Design review of a minibinder against a PadR family transcriptional regulator

The target is a PadR family transcriptional regulator from Bacteroidota, possibly a single domain of it: MNESIGSLEETILLLVLVMQDEAYGVSVGEEYQKQTGKSISIPAIHTVLKRLEKKGFLTSTMGGATTERGGRKKRLFEITKSGYKIIADLRDTRNNLWKIAPQLNMA

The starting design is a helical minibinder of 93 residues: MTIEELIAALPNLPRREFERSMRRVIREARRLRREWRRAVRRGDKAGARAAERGVDDIEAFWDGASPGIPKSDPLAQRLNRLLNAVLDEIAAQ

Predicted complex (target, then binder):
């Protein structure tokens, strides 16, 4: 099984972790904009969320419908142990490389 | 025009074209539900997964388009109820 993830997948997985029990396609898209300043389409968010779920990094359940969404239910995503591990490992690798990187004069 | 392109265009369509396109989207979701049911009955896991992906695509594009459509629209409410039912049925499998 391919255990690598791309930069967008890592960001979205982190967003689901940060959002805990509030992460669904629309809310993840809104939080992505808020945190990164970049826009991303809702279908693209759905594609990434499903890919992460298929890889075992997320699970989802159907939440309740609300009138504010015209009666549509939310599919709520949660991070799995393996999802948490892959982003924690990526963080640790980056931190370790930054610790040993020379400080360059880039003025 | 693909079903995804139709959905993305919905908020910008004049009323007659909007209604025609919405009815086409609803028909496609119903067709996918029937295909999913048929595939499950036959033990066709690949067919069931393909139909589920089609429903998921409709859901994804509808979530992107629906904020631009009045939530009181009767066709929008029909699609919302249909997607809830289809997705619940798939999840219960």
């Amino acid at each position: 099984m391919n255990e690598s993830i791309g930069s967008l997948e890592e960001t979205i997985l982190l967003l689901v972790l940060v959002m805990q029990d509030e992460a669904y396609g629309v809310s993840v898209g809104e939080e992505y904009q808020k945190q990164t300043g970049k826009s991303i389409s809702i279908p693209a968010i759905h594609t990434v969320l499903k890919r992460l779920e298929k890889k075992g990094f997320l699970t989802s359940t159907m939440g309740g419908a609300t009138t504010e969404r015209g009666g549509r239910k939310k599919r709520l995503f949660e991070i799995t142990k393996s999802g948490y591990k892959i982003i924690a490992d990526l963080r640790d690798t980056r931190n370790n490389l930054w610790k040993i990187a020379p400080q360059l004069n880039m003025a | 025009m693909t079903i995804e392109e139709l959905i993305a265009a919905l908020p910008n369509l004049p009323r007659r074209e909007f209604e025609r396109s919405m009815r086409r989207v609803i028909r496609e979701a119903r067709r996918l539900r029937r295909e999913w049911r048929r595939a499950v009955r036959r033990g066709d896991k690949a067919g069931a997964r393909a139909a589920e992906r089609g429903v998921d695509d409709i859901e994804a594009f509808w979530d992107g388009a629906s904020p631009g459509i009045p939530k009181s629209d009767p066709l929008a409410q029909r699609l919302n109820r249909l997607l809830n039912a289809v997705l619940d049925e798939i999840a219960a499998q």

The site combines a helical surface of the target, which carries Val26, Ile42, Pro43, His46 and Lys50, with a loop that includes Gly70, Arg72 and Lys73. Strands on either side of that loop carry Met62 and Arg75. The surface is rich in positive charge, with some nonpolar side chains among the basic ones. The starting binder lays its third helix across the helical surface and against Arg72, while its fourth helix meets the loop.

All structures and binding outcomes here come from computation, and none has been measured. Each candidate is compared with its parent sequence, the best design up to that point.

The first candidate is D56S. Asp56, in the binder's third helix, lies against target Lys50 and forms a salt bridge with it. The predicted affinity of the D56S variant, set against the parent sequence, comes out far behind. The variant has no reliably modelled placement on the target, so Ser56 cannot be assigned contacts. Serine is short and neutral, and the loss of the charge pair is the likely cause.

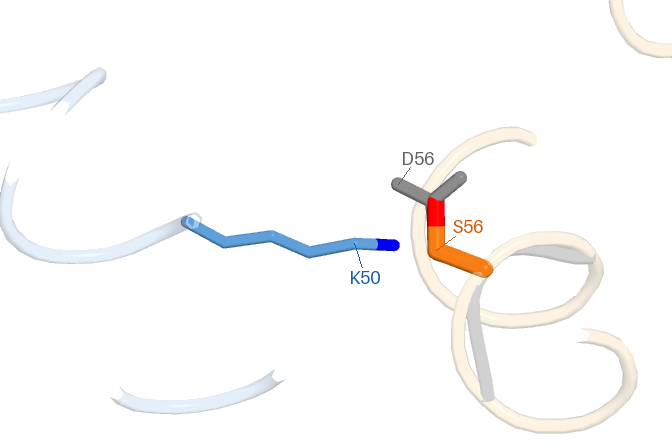
D56S laid onto the parent's pose near target Lys50, with the old side chain in gray, the new one in orange and the target in blue. The close-ups each come from a single predicted structure, whose polar contacts are dashed; the discussion ignores those that don't recur across predictions.

A60L enlarges a third-helix alanine that rests against target Pro43 and His46. Against the parent sequence, A60L likely loses on binding by a wide margin. No dependable bound arrangement emerges. An alanine in contact with the target often marks a place where two surfaces approach closely, and leucine probably needs more room than this one offers.

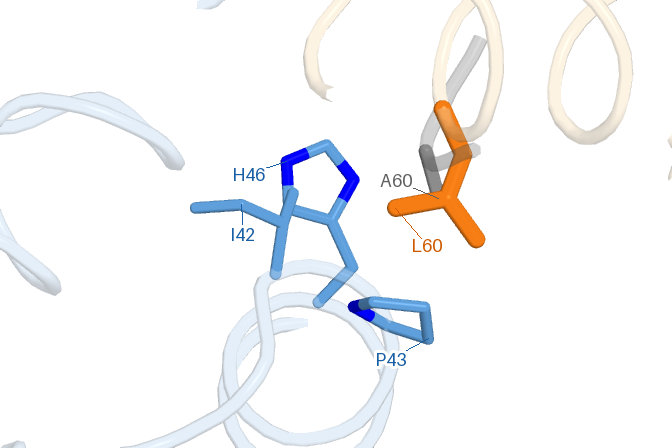
A60L with target Ile42, Pro43 and His46.

N80L alters the fourth helix, where binder Asn80 hydrogen-bonds to the backbone of target Gly70 and leans on Arg72. With N80L, the binder is expected to bind much less tightly. Its position on the target becomes uncertain. Leucine is similar in size to asparagine but has no side-chain hydrogen-bonding groups, which suggests that the polar amide helps hold the target loop.

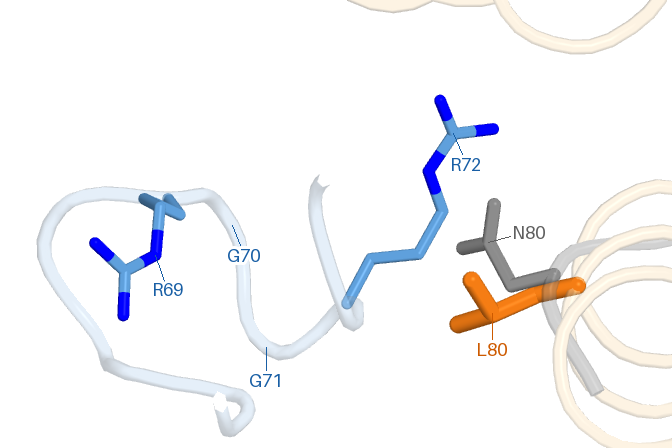
N80L beside target Arg69, Gly70, Gly71 and Arg72.

D63M replaces a well-connected residue of the third helix. Binder Asp63 touches target Val26 and His46, hydrogen-bonds to His46, and forms salt bridges with Arg69 and Arg72. Carrying D63M, the binder is predicted to form a far stronger interaction with the target than the parent sequence does, and the mutation is carried forward. Met63 settles against target Ile42, and the binder shifts on the site. Binder Glu52 gains a salt bridge to target Arg75, and binder Arg49 gains one to target Glu53, although it also approaches the like charge of Arg75.

The shift also removes contacts: binder Asp56 gives up its bridge to target Lys50, Glu59 leaves target His46, and Trp62 leaves target Arg72. A flexible nonpolar side chain on Ile42 plausibly permits a better overall fit, so the benefit may come as much from the new placement as from the methionine contact. A residue with many polar partners is not necessarily the best choice for its position.

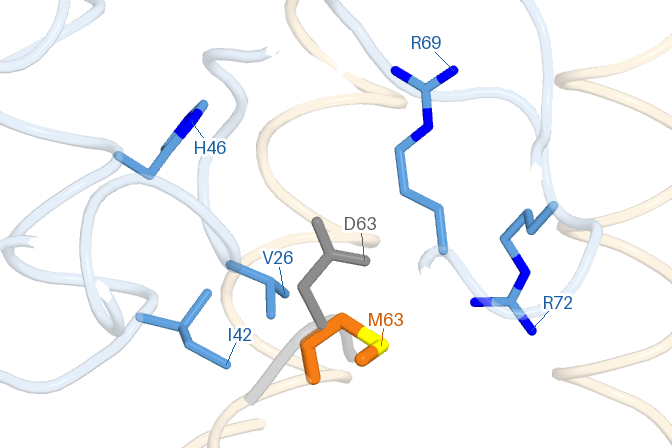
D63M among target Val26, Ile42, His46, Arg69 and Arg72.

D88S changes a fourth-helix aspartate that pairs with target Lys73 in the starting design but only grazes it in the D63M parent. The computed affinity of the D88S variant comes out ahead, and the parent sequence becomes D63M+D88S. Ser88 also only grazes Lys73, so the contacts do not explain the gain. One possibility is that a charge near the interface is a liability once it lacks a close partner.

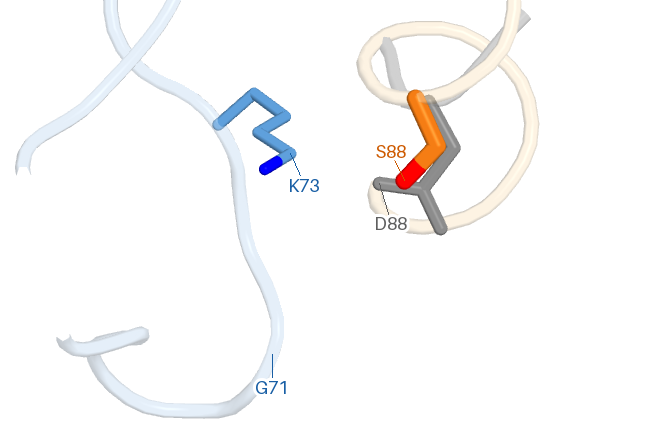
D88S near target Gly71 and Lys73.

N84D puts a negative charge on the fourth helix, where binder Asn84 lies along target Arg72 and hydrogen-bonds to it. Against the parent sequence, N84D likely ties on binding, and Asn84 stays. Asp84 forms a salt bridge with the same arginine. The two side chains have nearly the same shape, and the added attraction may be offset by the greater cost of taking a charged group out of water.

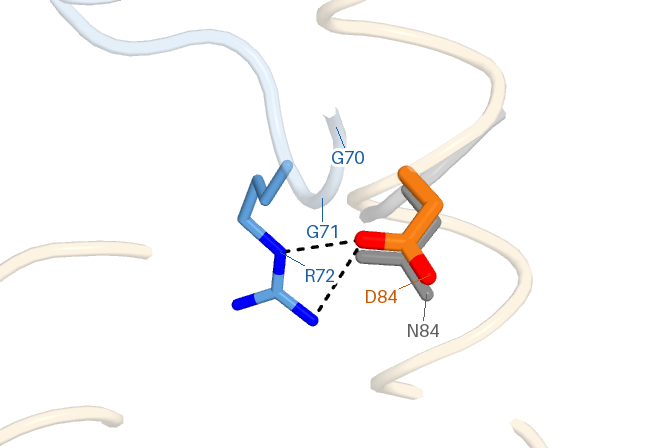
N84D with target Gly70, Gly71 and Arg72.

D57E lengthens a third-helix side chain by one methylene group and preserves its charge. In the parent sequence, Asp57 hydrogen-bonds to target His46 and forms a salt bridge with Lys50. With D57E, the binder is expected to bind far less tightly. Glu57 makes only glancing contact with His46 and keeps neither polar interaction. The longer side chain apparently carries the carboxylate away from the spot where it can serve both partners.

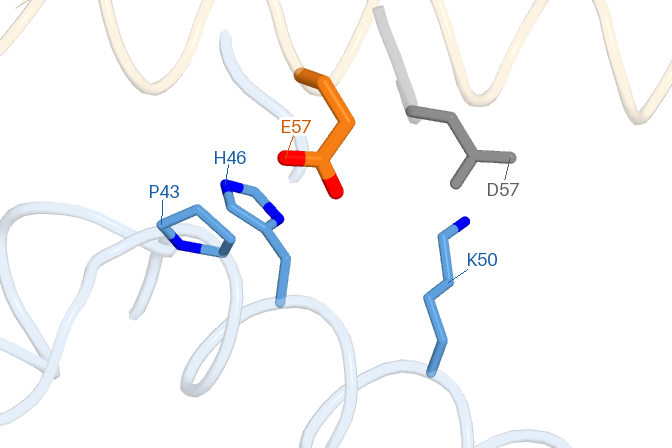
D57E facing target Pro43, His46 and Lys50.

I3L lies in the binder's first helix, where Ile3 has no consistent contact with the target. Carrying I3L, the binder forms a modelled interaction that is much weaker than that of the parent sequence. Leu3 has no consistent target contact either, so the interface offers no explanation. A change in how the binder's own helices pack is possible, but that is conjecture.

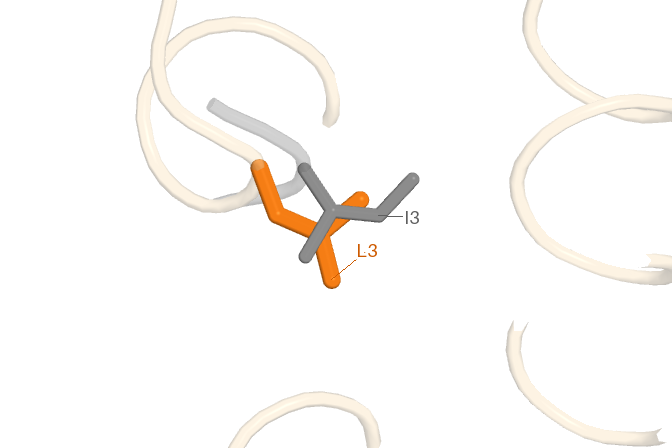
I3L with the parent binder laid onto the variant's pose and no target residue near enough to draw.

D57S returns to binder Asp57, the partner of target His46 and Lys50, this time with a smaller, neutral residue. The predicted affinity of the D57S variant falls far behind that of the parent sequence. Ser57 just brushes His46, and the hydrogen bond and salt bridge are gone. Taken with D57E, this suggests that the position needs both the charge and the particular reach of aspartate.

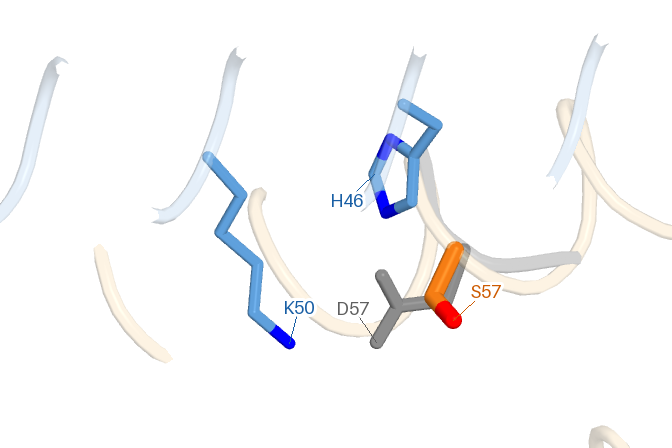
D57S with target His46 and Lys50.

L87F introduces an aromatic ring on the fourth helix, where binder Leu87 sits against target Met62 and Arg72. Against the parent sequence, L87F likely comes out about level on binding, so Leu87 is retained. Phe87 keeps those partners and also reaches target Lys73. There seems to be room for a larger nonpolar group, though the added contact brings no clear predicted benefit.

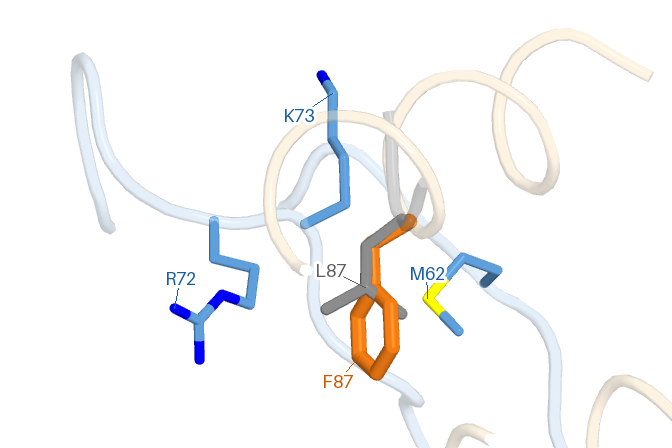
L87F against target Met62, Arg72 and Lys73.

M63K exchanges binder Met63, which rests on target Ile42, for another long, flexible residue, one that ends in a positive charge. With M63K, the binder is expected to bind much more weakly. The complex cannot be modelled with confidence. Lysine probably suffers twice here, because its charge suits neither the nonpolar Ile42 nor the nearby arginines of the target.

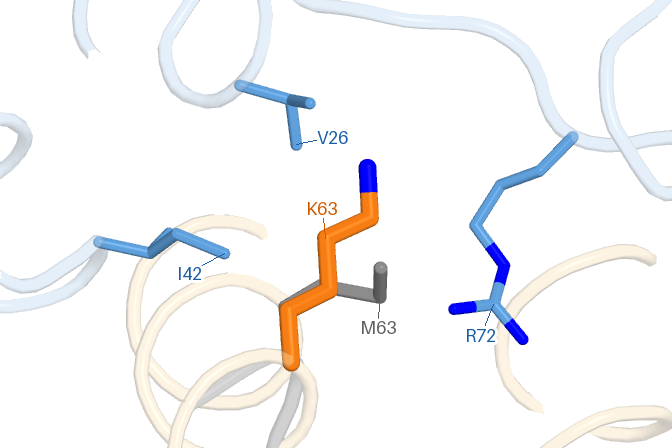
M63K laid onto the parent's pose, with target Val26, Ile42 and Arg72.

A60W places the largest side chain at binder Ala60, which in the current parent sequence touches target His46. Carrying A60W, the binder is predicted to interact far more weakly with the target. No trustworthy pose is available for reading the tryptophan's contacts. Leucine fares similarly in the starting design, so crowding against the target helix is a reasonable inference both before and after the shift.

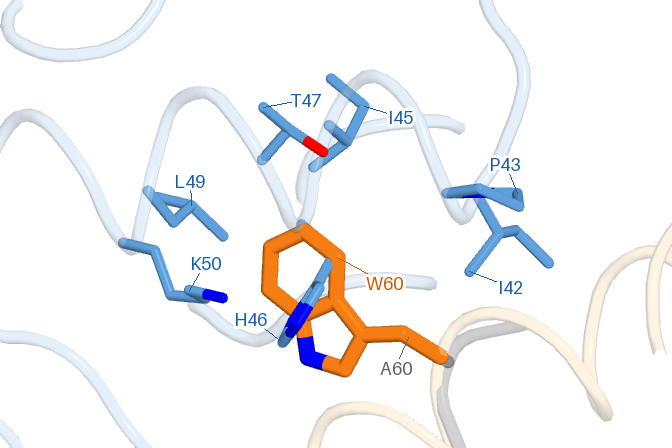
A60W laid onto the parent's pose, with target residues including Ile42, Pro43, His46 and Lys50.

E52Q swaps a carboxylate for an amide at binder Glu52, the third-helix residue that forms a salt bridge with target Arg75. Against the parent sequence, E52Q likely loses heavily on binding. The variant has no well-defined position on the target. Since glutamine preserves the length and approximate shape of glutamate, the negative charge is probably what matters.

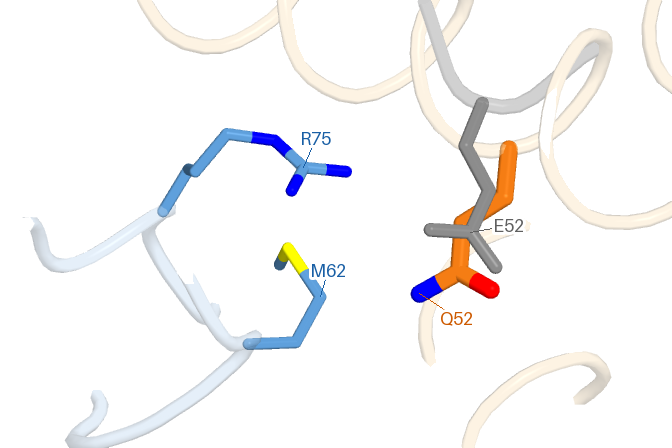
E52Q near target Met62 and Arg75.

F61G removes the side chain of binder Phe61, which extends from the third helix onto target Pro43. The computed affinity of the F61G variant trails that of the parent sequence by a large margin. Gly61 scarcely reaches Pro43, and the binder moves on the site. Aromatic rings pack well against proline, so the lost contact is a likely cause, and glycine may also destabilize the helix.

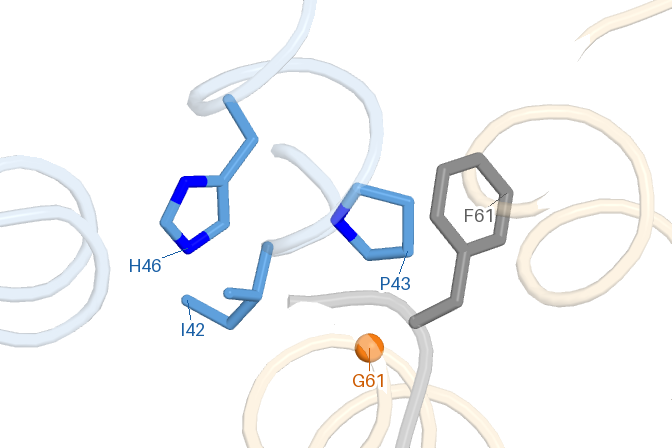
F61G with target Ile42, Pro43 and His46.

N84W puts an indole ring in place of binder Asn84, which contacts and hydrogen-bonds to target Arg72. With N84W, the binder is expected to bind far less tightly. No convincing bound structure results. Aspartate is tolerated here and tryptophan is not, which points to a need for a compact polar group that can engage the arginine without crowding the loop.

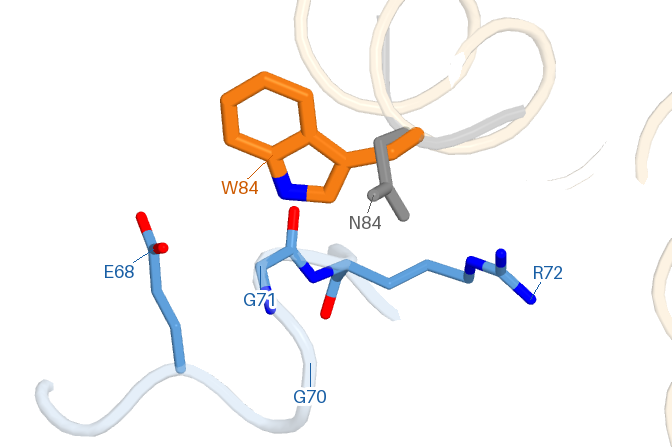
N84W laid onto the parent's pose, beside target Glu68, Gly70, Gly71 and Arg72.

M63Y substitutes an aromatic residue for binder Met63, the partner of target Ile42. Carrying M63Y, the binder forms a predicted interaction much weaker than that of the parent sequence. Tyr63 still touches Ile42 and adds target Val26 and Arg69, so the contacts alone do not account for the loss. The rigid ring and its hydroxyl may fit this surface less well than a methionine that can bend to follow it.

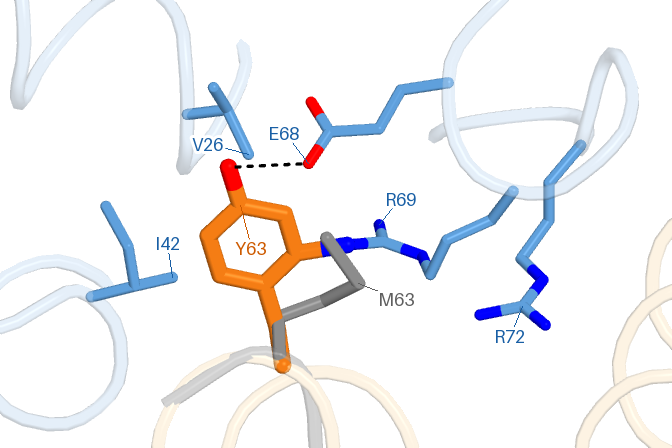
M63Y among target Val26, Ile42, Glu68, Arg69 and Arg72.

L87I moves the side-chain branch point of binder Leu87, which lies on target Met62 and Arg72. The predicted affinity of the L87I variant, set against the parent sequence, comes out behind. Ile87 touches target Met62, Arg72 and Lys73, just as the tolerated phenylalanine does, so the identity of the partners does not explain the difference. Branching next to the backbone may suit the helix or the local packing less well.

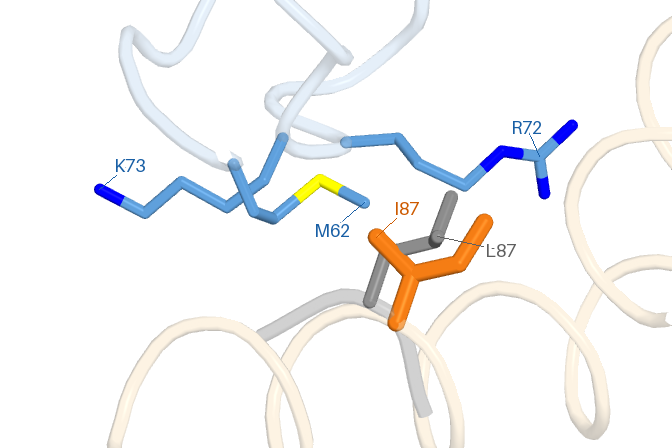
L87I with target Met62, Arg72 and Lys73.

The best design overall is D63M+D88S, which has a confidently modelled interface and is predicted to bind far better than the starting design: MTIEELIAALPNLPRREFERSMRRVIREARRLRREWRRAVRRGDKAGARAAERGVDDIEAFWMGASPGIPKSDPLAQRLNRLLNAVLSEIAAQ

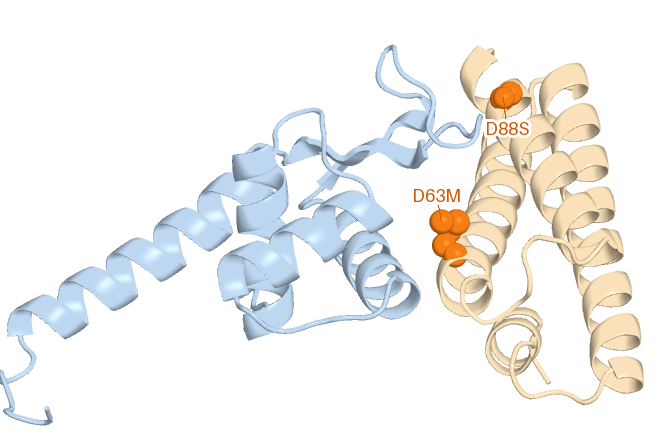
The whole final complex, with the target in pale blue, the binder in pale orange and the side chains of D63M+D88S as orange spheres.

The predictions favor a binder whose third helix brings closely fitted nonpolar residues to the target's helical surface. That means a flexible Met63 on target Ile42, an aromatic Phe61 on target Pro43 and a small Ala60 against target His46. Acidic residues on the same helix meet the target's positive charges: Asp57 engages His46 and Lys50, Glu52 and Asp56 pair with Arg75, and Glu59 pairs with Arg72. The evidence is most direct for Glu52 and Asp57, since Asp56 is varied only in the starting pose and Glu59 is untested.

On the fourth helix, the predictions favor compact polar residues around target Arg72, with asparagine at binder position 80 and asparagine or aspartate at 84. Position 87 takes leucine or phenylalanine against target Met62 and Arg72, and serine is preferred to aspartate at 88 once Met63 is present. Binder Leu83, Ile90 and Ala91 complete the modelled packing on this part of the target, though none is varied.

The changes to avoid, by these predictions, are bulk at binder positions 60 and 84, a charge or tyrosine at 63, loss of the ring at 61, leucine at 80 and isoleucine at 87. The acids at 52, 56 and 57 are best kept, with the shorter aspartate at 57. Ile3 is also worth keeping, even though it has no steady contact with the target.